# Tuning an antibody Fv against a bromodomain protein

The target is a bromo domain-containing protein from Cafeteria roenbergensis.

Target sequence: MSGDAAAAMLRLRLLQYLARIRRDDCYGLLNDEVNPEEVPGYADVIKQPMAWETMHKKILANEYDSIGAFEADFRLTCDNAMTFNAADTPWHEVATALLKAHGGLRKDSG

Starting heavy (HC) and light (LC) chains, each numbered sequentially: VH: EVQLQQSGADLVKPGASVKLSCTASGFDFTRLGIHWVKQRPEQGLEWIGRIFPTFGLIKYDPKFQGKATITTDTSSNTAYLQLSSLTSEDTAVYYCASWSLNKIDYKTYWGQGTSVTVSS VL: DIQMTQSPASLSASVGETVTITCRASGNIRNYLAWYQQKQGKSPQLLVYSASNLADGVPSRFSGSGSGTQYSLKINSLQPEDFGSYYCQHSYSYPLTFGGGTKLEIK

All structures and binding effects here are model predictions, and experiments might show something different.

## The surface around target Glu93 and Tyr27

Problem 1. This round pairs HC p.Leu57Lys with LC p.Ser91Glu. HC Leu57, in CDR-H2, rests against target Glu93, while LC Ser91, in CDR-L3, grazes target Pro90 and Trp91. How does the pair compare with the starting design, which serves as the reference?

Solution. Computed binding goes down sharply, and the reference stays. The model finds no convincing placement for the variant, so its contacts are unknown. New charges may be costly to bury here, but neither swap can be blamed individually.

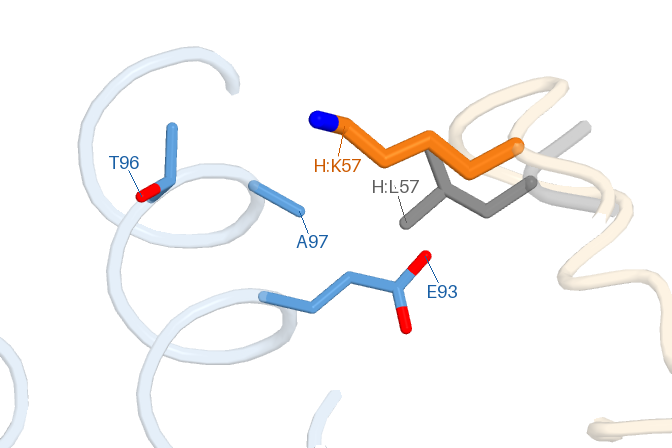
HC p.Leu57Lys, with the old side chain gray, the new one orange, and target Glu93, Thr96 and Ala97 blue. Throughout, dashed lines are the polar contacts of just the one model drawn; some don't hold up in repeat predictions, and the text doesn't count them.

Problem 2. HC Arg50, in CDR-H2, forms a salt bridge with target Glu93. What does HC p.Arg50Val do?

Solution. It brings a large predicted loss and is dropped. No reliable pose emerges. Valine is short and uncharged, so losing the salt bridge is the likely cause.

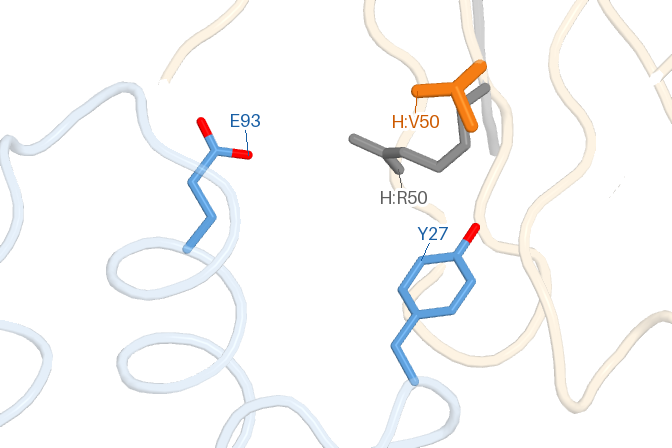
HC p.Arg50Val beside target Tyr27 and Glu93.

Problem 3. HC Phe52, in CDR-H2, lies against target Cys26, Tyr27 and Val94, and HC Ile104, in CDR-H3, meets target Asp32. What follows from HC p.Phe52Tyr with HC p.Ile104Leu?

Solution. The pair scores level with the reference and is not kept. HC Tyr52 retains the same partners, HC Leu104 only brushes target Asp32, and HC Asn102 gains a hydrogen bond to the backbone of target Gly28. These conservative swaps may each be neutral, or their effects may cancel.

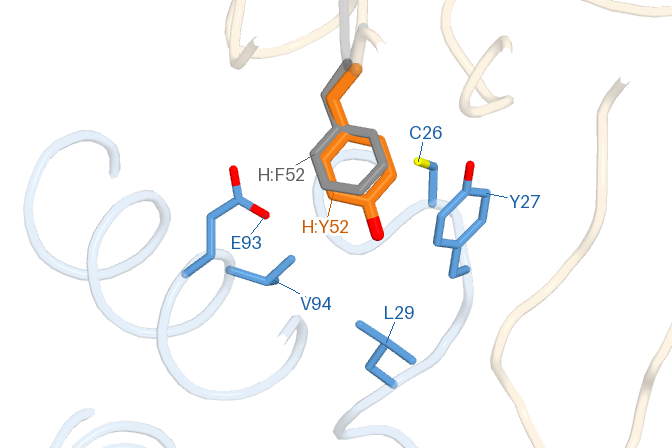
HC p.Phe52Tyr among target Cys26, Tyr27 and Val94.

Problem 4. HC Trp99, in CDR-H3, hydrogen-bonds to target Tyr27 through its own backbone. How does HC p.Trp99Phe fare?

Solution. Computed binding is about unchanged, and the reference stands. HC Phe99 makes only marginal contact with target Tyr27, which suggests that the full bulk of tryptophan is dispensable when another hydrophobic residue replaces it.

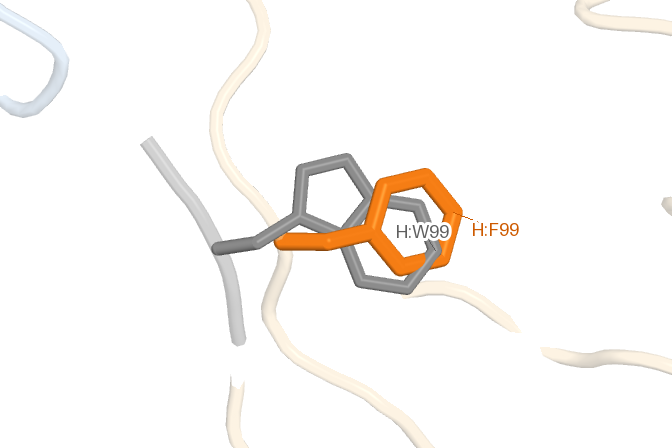
HC p.Trp99Phe, with no target residue close enough to be drawn.

## The CDR3 loops and the target's loops

Problem 5. LC Tyr94, in CDR-L3, shares a backbone-to-backbone hydrogen bond with target Asp88, covers target Thr89, Pro90 and Glu93, and hydrogen-bonds to that glutamate. What is the effect of LC p.Tyr94Asp?

Solution. By the model, the variant is far less likely to bind, and it is discarded. Its position on the target is uncertain. Aspartate removes a broad ring and brings negative charge toward two acidic target residues, and both changes plausibly hurt.

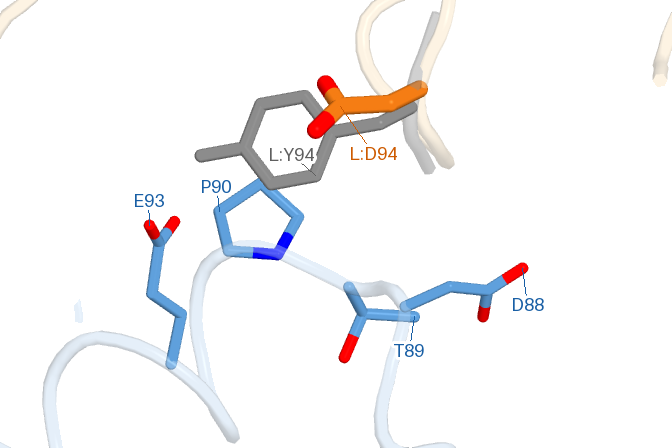
LC p.Tyr94Asp, laid onto the earlier design's pose, with target Asp88, Thr89, Pro90 and Glu93.

Problem 6. HC Lys103, in CDR-H3, just reaches target Glu38. What happens with HC p.Lys103Arg?

Solution. The swap scores far below the reference and is left behind. The model cannot settle on a complex. Arginine keeps the positive charge in a larger, flatter group, and the faint original contact does not explain so large an effect.

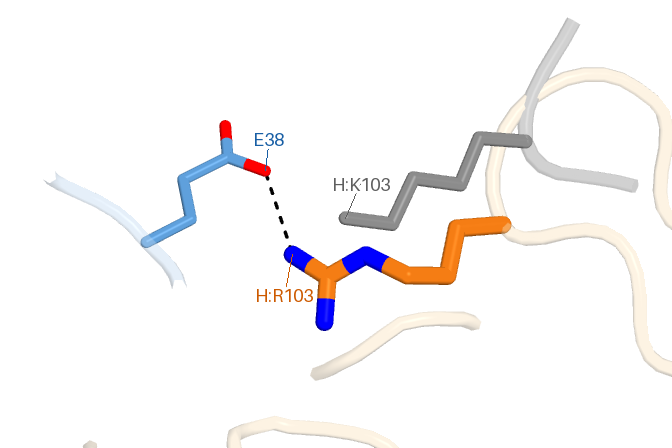
HC p.Lys103Arg near target Glu38.

## CDR-H2 and the target's helices

Problem 7. The ring of HC Phe52 touches target Cys26, Tyr27 and Val94. How does HC p.Phe52Glu compare?

Solution. It underperforms in silico, so phenylalanine stays. There is no trustworthy pose to inspect, but a carboxylate is probably a poor substitute for a ring on this largely nonpolar patch.

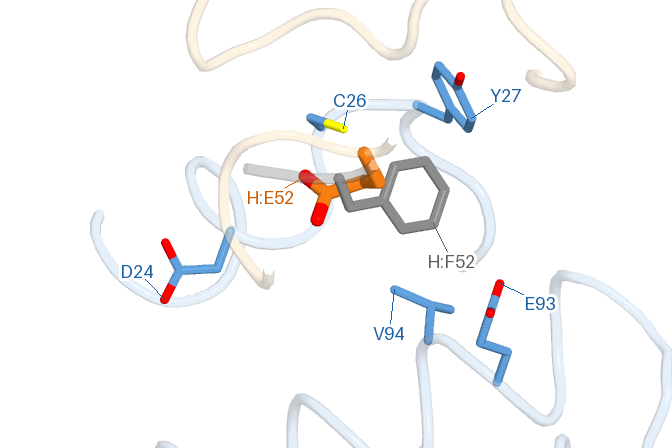
HC p.Phe52Glu with target Asp24, Cys26, Tyr27, Glu93 and Val94.

Problem 8. HC Phe55, in CDR-H2, leans on target Asp24, Ala97 and Leu98. What comes of HC p.Phe55Ile?

Solution. Computed binding goes up, and the variant becomes the reference. HC Ile55 keeps only the contact with target Asp24, so the contacts alone do not explain the gain. A smaller hydrophobic side chain may let the loop sit more comfortably against the helices.

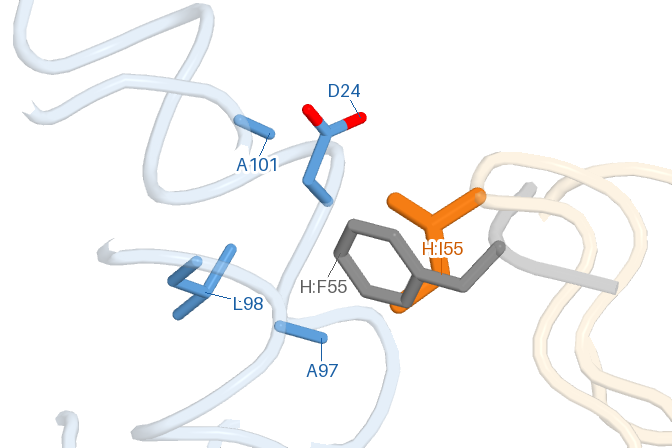
HC p.Phe55Ile facing target Asp24, Ala97, Leu98 and Ala101.

## Between target Tyr27 and Pro90

Problem 9. HC p.Trp99Leu and HC p.Asn102Trp arrive together in CDR-H3. The backbone of HC Trp99 hydrogen-bonds to target Tyr27, and HC Asn102 hydrogen-bonds to the backbone of target Tyr27 and Gly28. How does this round turn out?

Solution. The result is a large predicted gain, and both swaps enter the reference. HC Leu99 keeps the backbone bond, while HC Trp102 spreads across target Tyr27, Leu29, Pro90 and Trp91. HC Leu101 gives up target Tyr27 and Pro90, and HC Lys59 now meets target Glu93. The new indole plausibly helps by bridging two nonpolar stretches of the target, though neither swap is tested alone.

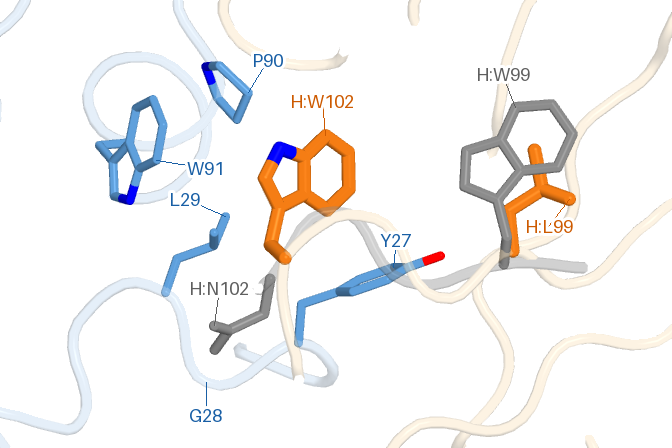
HC p.Asn102Trp and HC p.Trp99Leu with target Tyr27, Gly28, Leu29, Pro90 and Trp91.

Problem 10. LC Ser93, in CDR-L3, sits against target Asp88. What does LC p.Ser93Asn bring?

Solution. Predicted binding holds about steady, and serine remains. LC Asn93 keeps the contact, adds a hydrogen bond to target Asp88 and reaches target Thr89. The new bond may merely replace bonds to water.

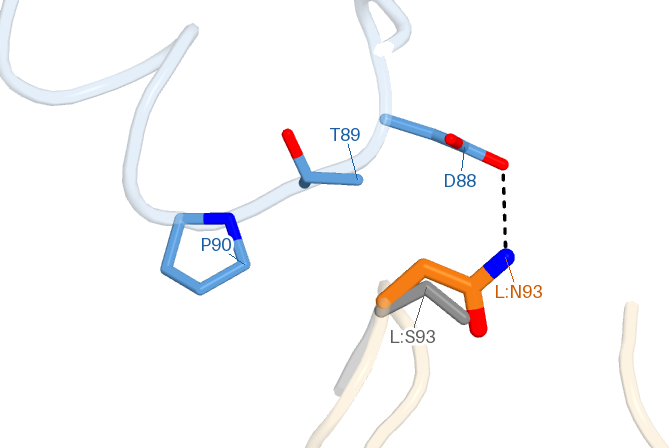
LC p.Ser93Asn beside target Asp88, Thr89 and Pro90.

Problem 11. In the current reference, HC Phe52 still contacts target Cys26, Tyr27 and Val94. What does HC p.Phe52Tyr do by itself?

Solution. It outperforms the reference in silico and is carried forward. The ring keeps its partners while its surroundings adjust: HC Leu32 and HC Leu101 gain contact with target Tyr27, HC Leu57 loses target Val94, and HC Trp102 loses target Trp91. Closer packing around target Tyr27 may be the benefit. The difference from round 3 could reflect either the changed background or the absence of HC p.Ile104Leu.

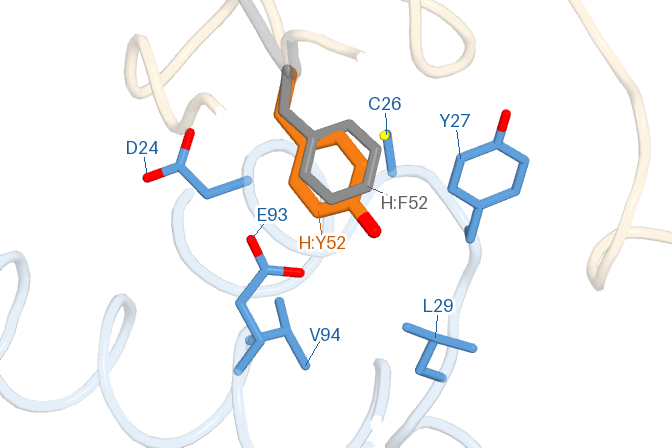
HC p.Phe52Tyr with target Asp24, Cys26, Tyr27 and Val94.

## The acidic sites at target Asp24 and Glu93

Problem 12. HC Thr54, in CDR-H2, touches target Arg23 and hydrogen-bonds to target Asp24. LC Tyr94 lies over target Thr89, Pro90 and Glu93, with hydrogen bonds to target Asp88 and Glu93. What results from HC p.Thr54Pro with LC p.Tyr94Trp?

Solution. Computed binding goes down, and neither swap is kept. HC Pro54 touches target Asp24 without a hydrogen bond, whereas LC Trp94 preserves the tyrosine's interactions and adds packing against target Asp88. HC Tyr52 gains bonds to the backbone of target Asp24 and Cys26. However, HC Leu32 and HC His35 lose interactions with target Tyr27, and HC Lys59 loses target Glu93. Either proline's rigidity or tryptophan's bulk could be shifting the fit.

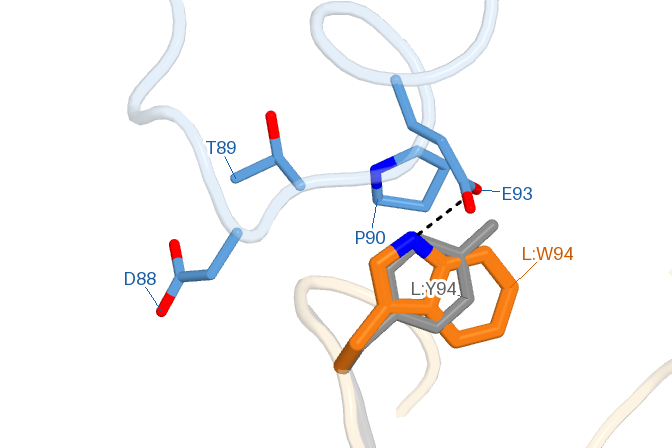
LC p.Tyr94Trp over target Asp88, Thr89, Pro90 and Glu93.

Problem 13. HC Arg50 still pairs with target Glu93 in a salt bridge. How does HC p.Arg50Gly fare?

Solution. It scores far below the reference and is rejected. HC Gly50 has no lasting contact with the target. HC Lys59 takes up a salt bridge to target Glu93, HC Thr30 meets target Arg23, and HC His35 presses on target Tyr27, but HC Leu32, Leu99 and Leu101 lose their hold on that tyrosine. Together with round 2, this suggests that a nearby lysine cannot replace the arginine's placement and bulk.

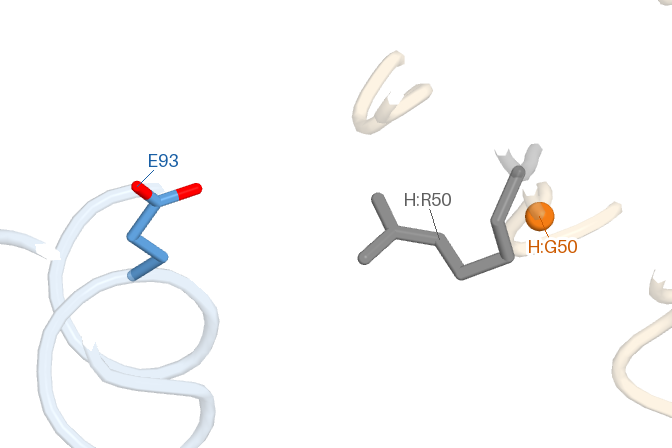
HC p.Arg50Gly opposite target Glu93.

## The loops bearing target Tyr27 and Asp88

Problem 14. HC Leu99 hydrogen-bonds to target Tyr27 through its backbone. What follows from HC p.Leu99Gln?

Solution. The model rates the variant much less likely to bind, so leucine stays. No dependable structure results. Glutamine has the same backbone, which points to its side chain as the cause. Since tryptophan, phenylalanine and leucine are all accommodated, a hydrophobic residue here probably supports the shape of CDR-H3.

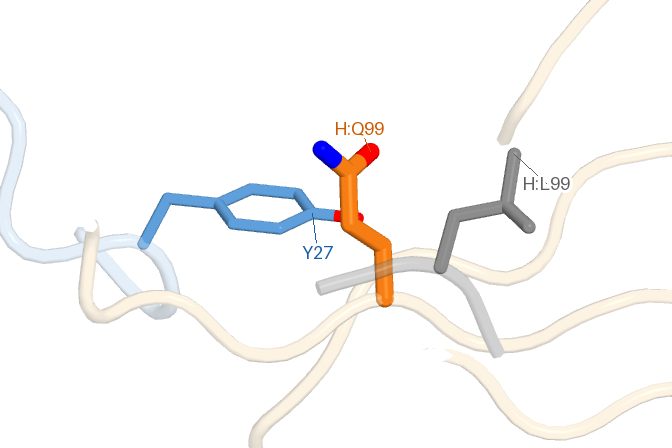
HC p.Leu99Gln, superimposed on the earlier design's pose, near target Tyr27.

Problem 15. LC Ser93 contacts target Asp88. What is the effect of LC p.Ser93Ile?

Solution. There is no appreciable predicted change, and the reference is retained. LC Ile93 touches the same aspartate, and HC Trp102 regains target Trp91. With serine, asparagine and isoleucine performing alike, this position appears permissive.

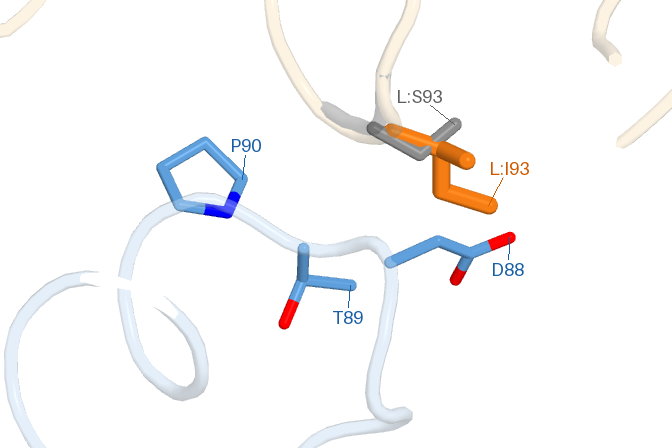
LC p.Ser93Ile next to target Asp88, Thr89 and Pro90.

Problem 16. HC Leu32, in CDR-H1, rests on target Tyr27. What happens with HC p.Leu32Glu?

Solution. A large predicted loss rules the swap out. HC Glu32 only skims target Cys26 and Tyr27, and HC Leu101 also loses that tyrosine. A charge probably disrupts the nonpolar lining around the target's ring.

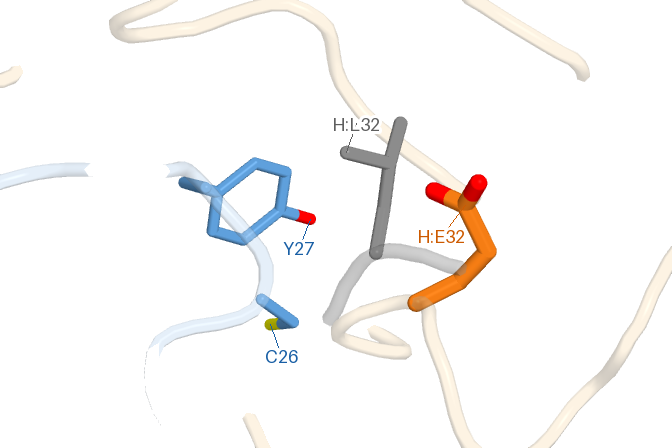
HC p.Leu32Glu beside target Cys26 and Tyr27.

Problem 17. HC Leu99 makes its backbone bond to target Tyr27, and HC Trp102 covers target Tyr27, Leu29 and Pro90. How does HC p.Leu99Ser with HC p.Trp102Ile compare?

Solution. The pair underperforms heavily in silico and is dropped. HC Ser99 hardly reaches target Tyr27, and HC Ile102 retains only target Leu29. HC Leu101 picks up target Pro90, but HC Thr54 loses its bond to target Asp24, and HC Lys59 and Lys103 lose packing contacts. Less hydrophobic bulk in CDR-H3 is a plausible cause, with each swap's share unknown.

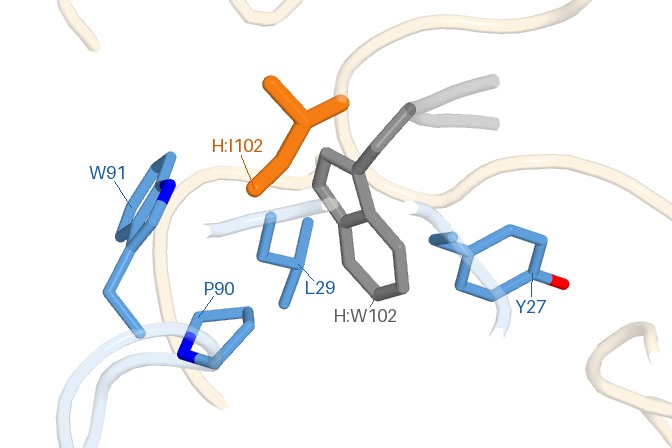
HC p.Trp102Ile with target Tyr27, Leu29, Pro90 and Trp91.

Problem 18. HC Tyr52 lies against target Cys26, Tyr27 and Val94. What does HC p.Tyr52Gln do?

Solution. Computed binding goes down steeply, and tyrosine stays. HC Gln52 hydrogen-bonds to the backbone of target Asp24 but keeps only target Cys26 of the former partners. HC Arg31 replaces HC Thr54 against target Arg23, HC Ile55 reaches target Ala97, and HC Leu32 and Gly33 lose interactions with target Tyr27. As with glutamate, a flexible polar side chain seems unable to stand in for the ring.

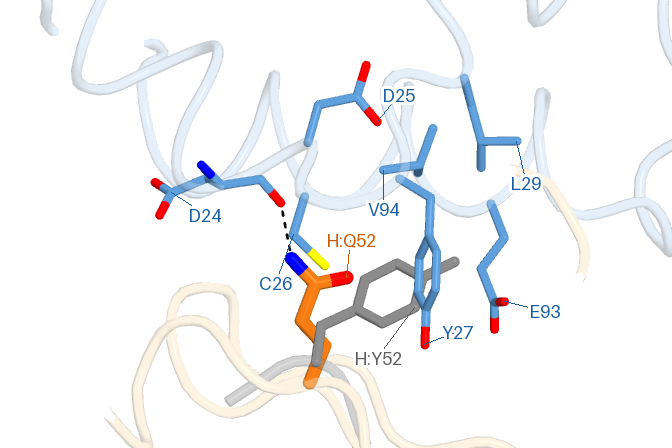
HC p.Tyr52Gln among target Asp24, Cys26, Tyr27 and Val94.

## The whole interface

The best design carries HC p.Phe52Tyr, HC p.Phe55Ile, HC p.Trp99Leu and HC p.Asn102Trp, with the LC unchanged. Its computed binding is far above that of the start, and its interface is confidently predicted.

Final sequences: VH: EVQLQQSGADLVKPGASVKLSCTASGFDFTRLGIHWVKQRPEQGLEWIGRIYPTIGLIKYDPKFQGKATITTDTSSNTAYLQLSSLTSEDTAVYYCASLSLWKIDYKTYWGQGTSVTVSS VL: DIQMTQSPASLSASVGETVTITCRASGNIRNYLAWYQQKQGKSPQLLVYSASNLADGVPSRFSGSGSGTQYSLKINSLQPEDFGSYYCQHSYSYPLTFGGGTKLEIK

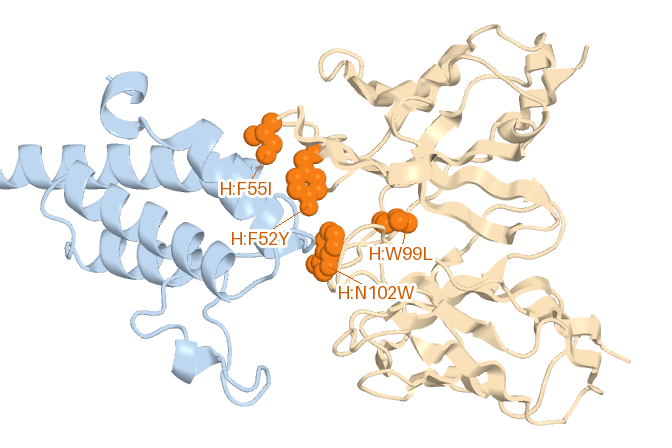
The final complex, with the target pale blue, the binder pale orange, and side chains that differ from the start as orange spheres.

The predictions favor a binder that encloses target Tyr27. That means an aromatic residue at HC 52, preferably tyrosine, and hydrophobic residues at HC 32 and HC 99, alongside hydrogen bonds from HC Gly33 and HC His35. HC Trp102, favored together with HC Leu99, extends this surface to target Leu29 and Pro90.

Around target Glu93, they favor a salt bridge from HC Arg50 and the ring and hydrogen bonds of LC Tyr94. They also prefer isoleucine to phenylalanine at HC 55 and lysine to arginine at HC 103, while LC 93 accepts varied chemistry.

By the model, the swaps to avoid are small uncharged residues at HC 50, acidic residues at HC 32, HC 52 or LC 94, and glutamine at HC 52 or HC 99.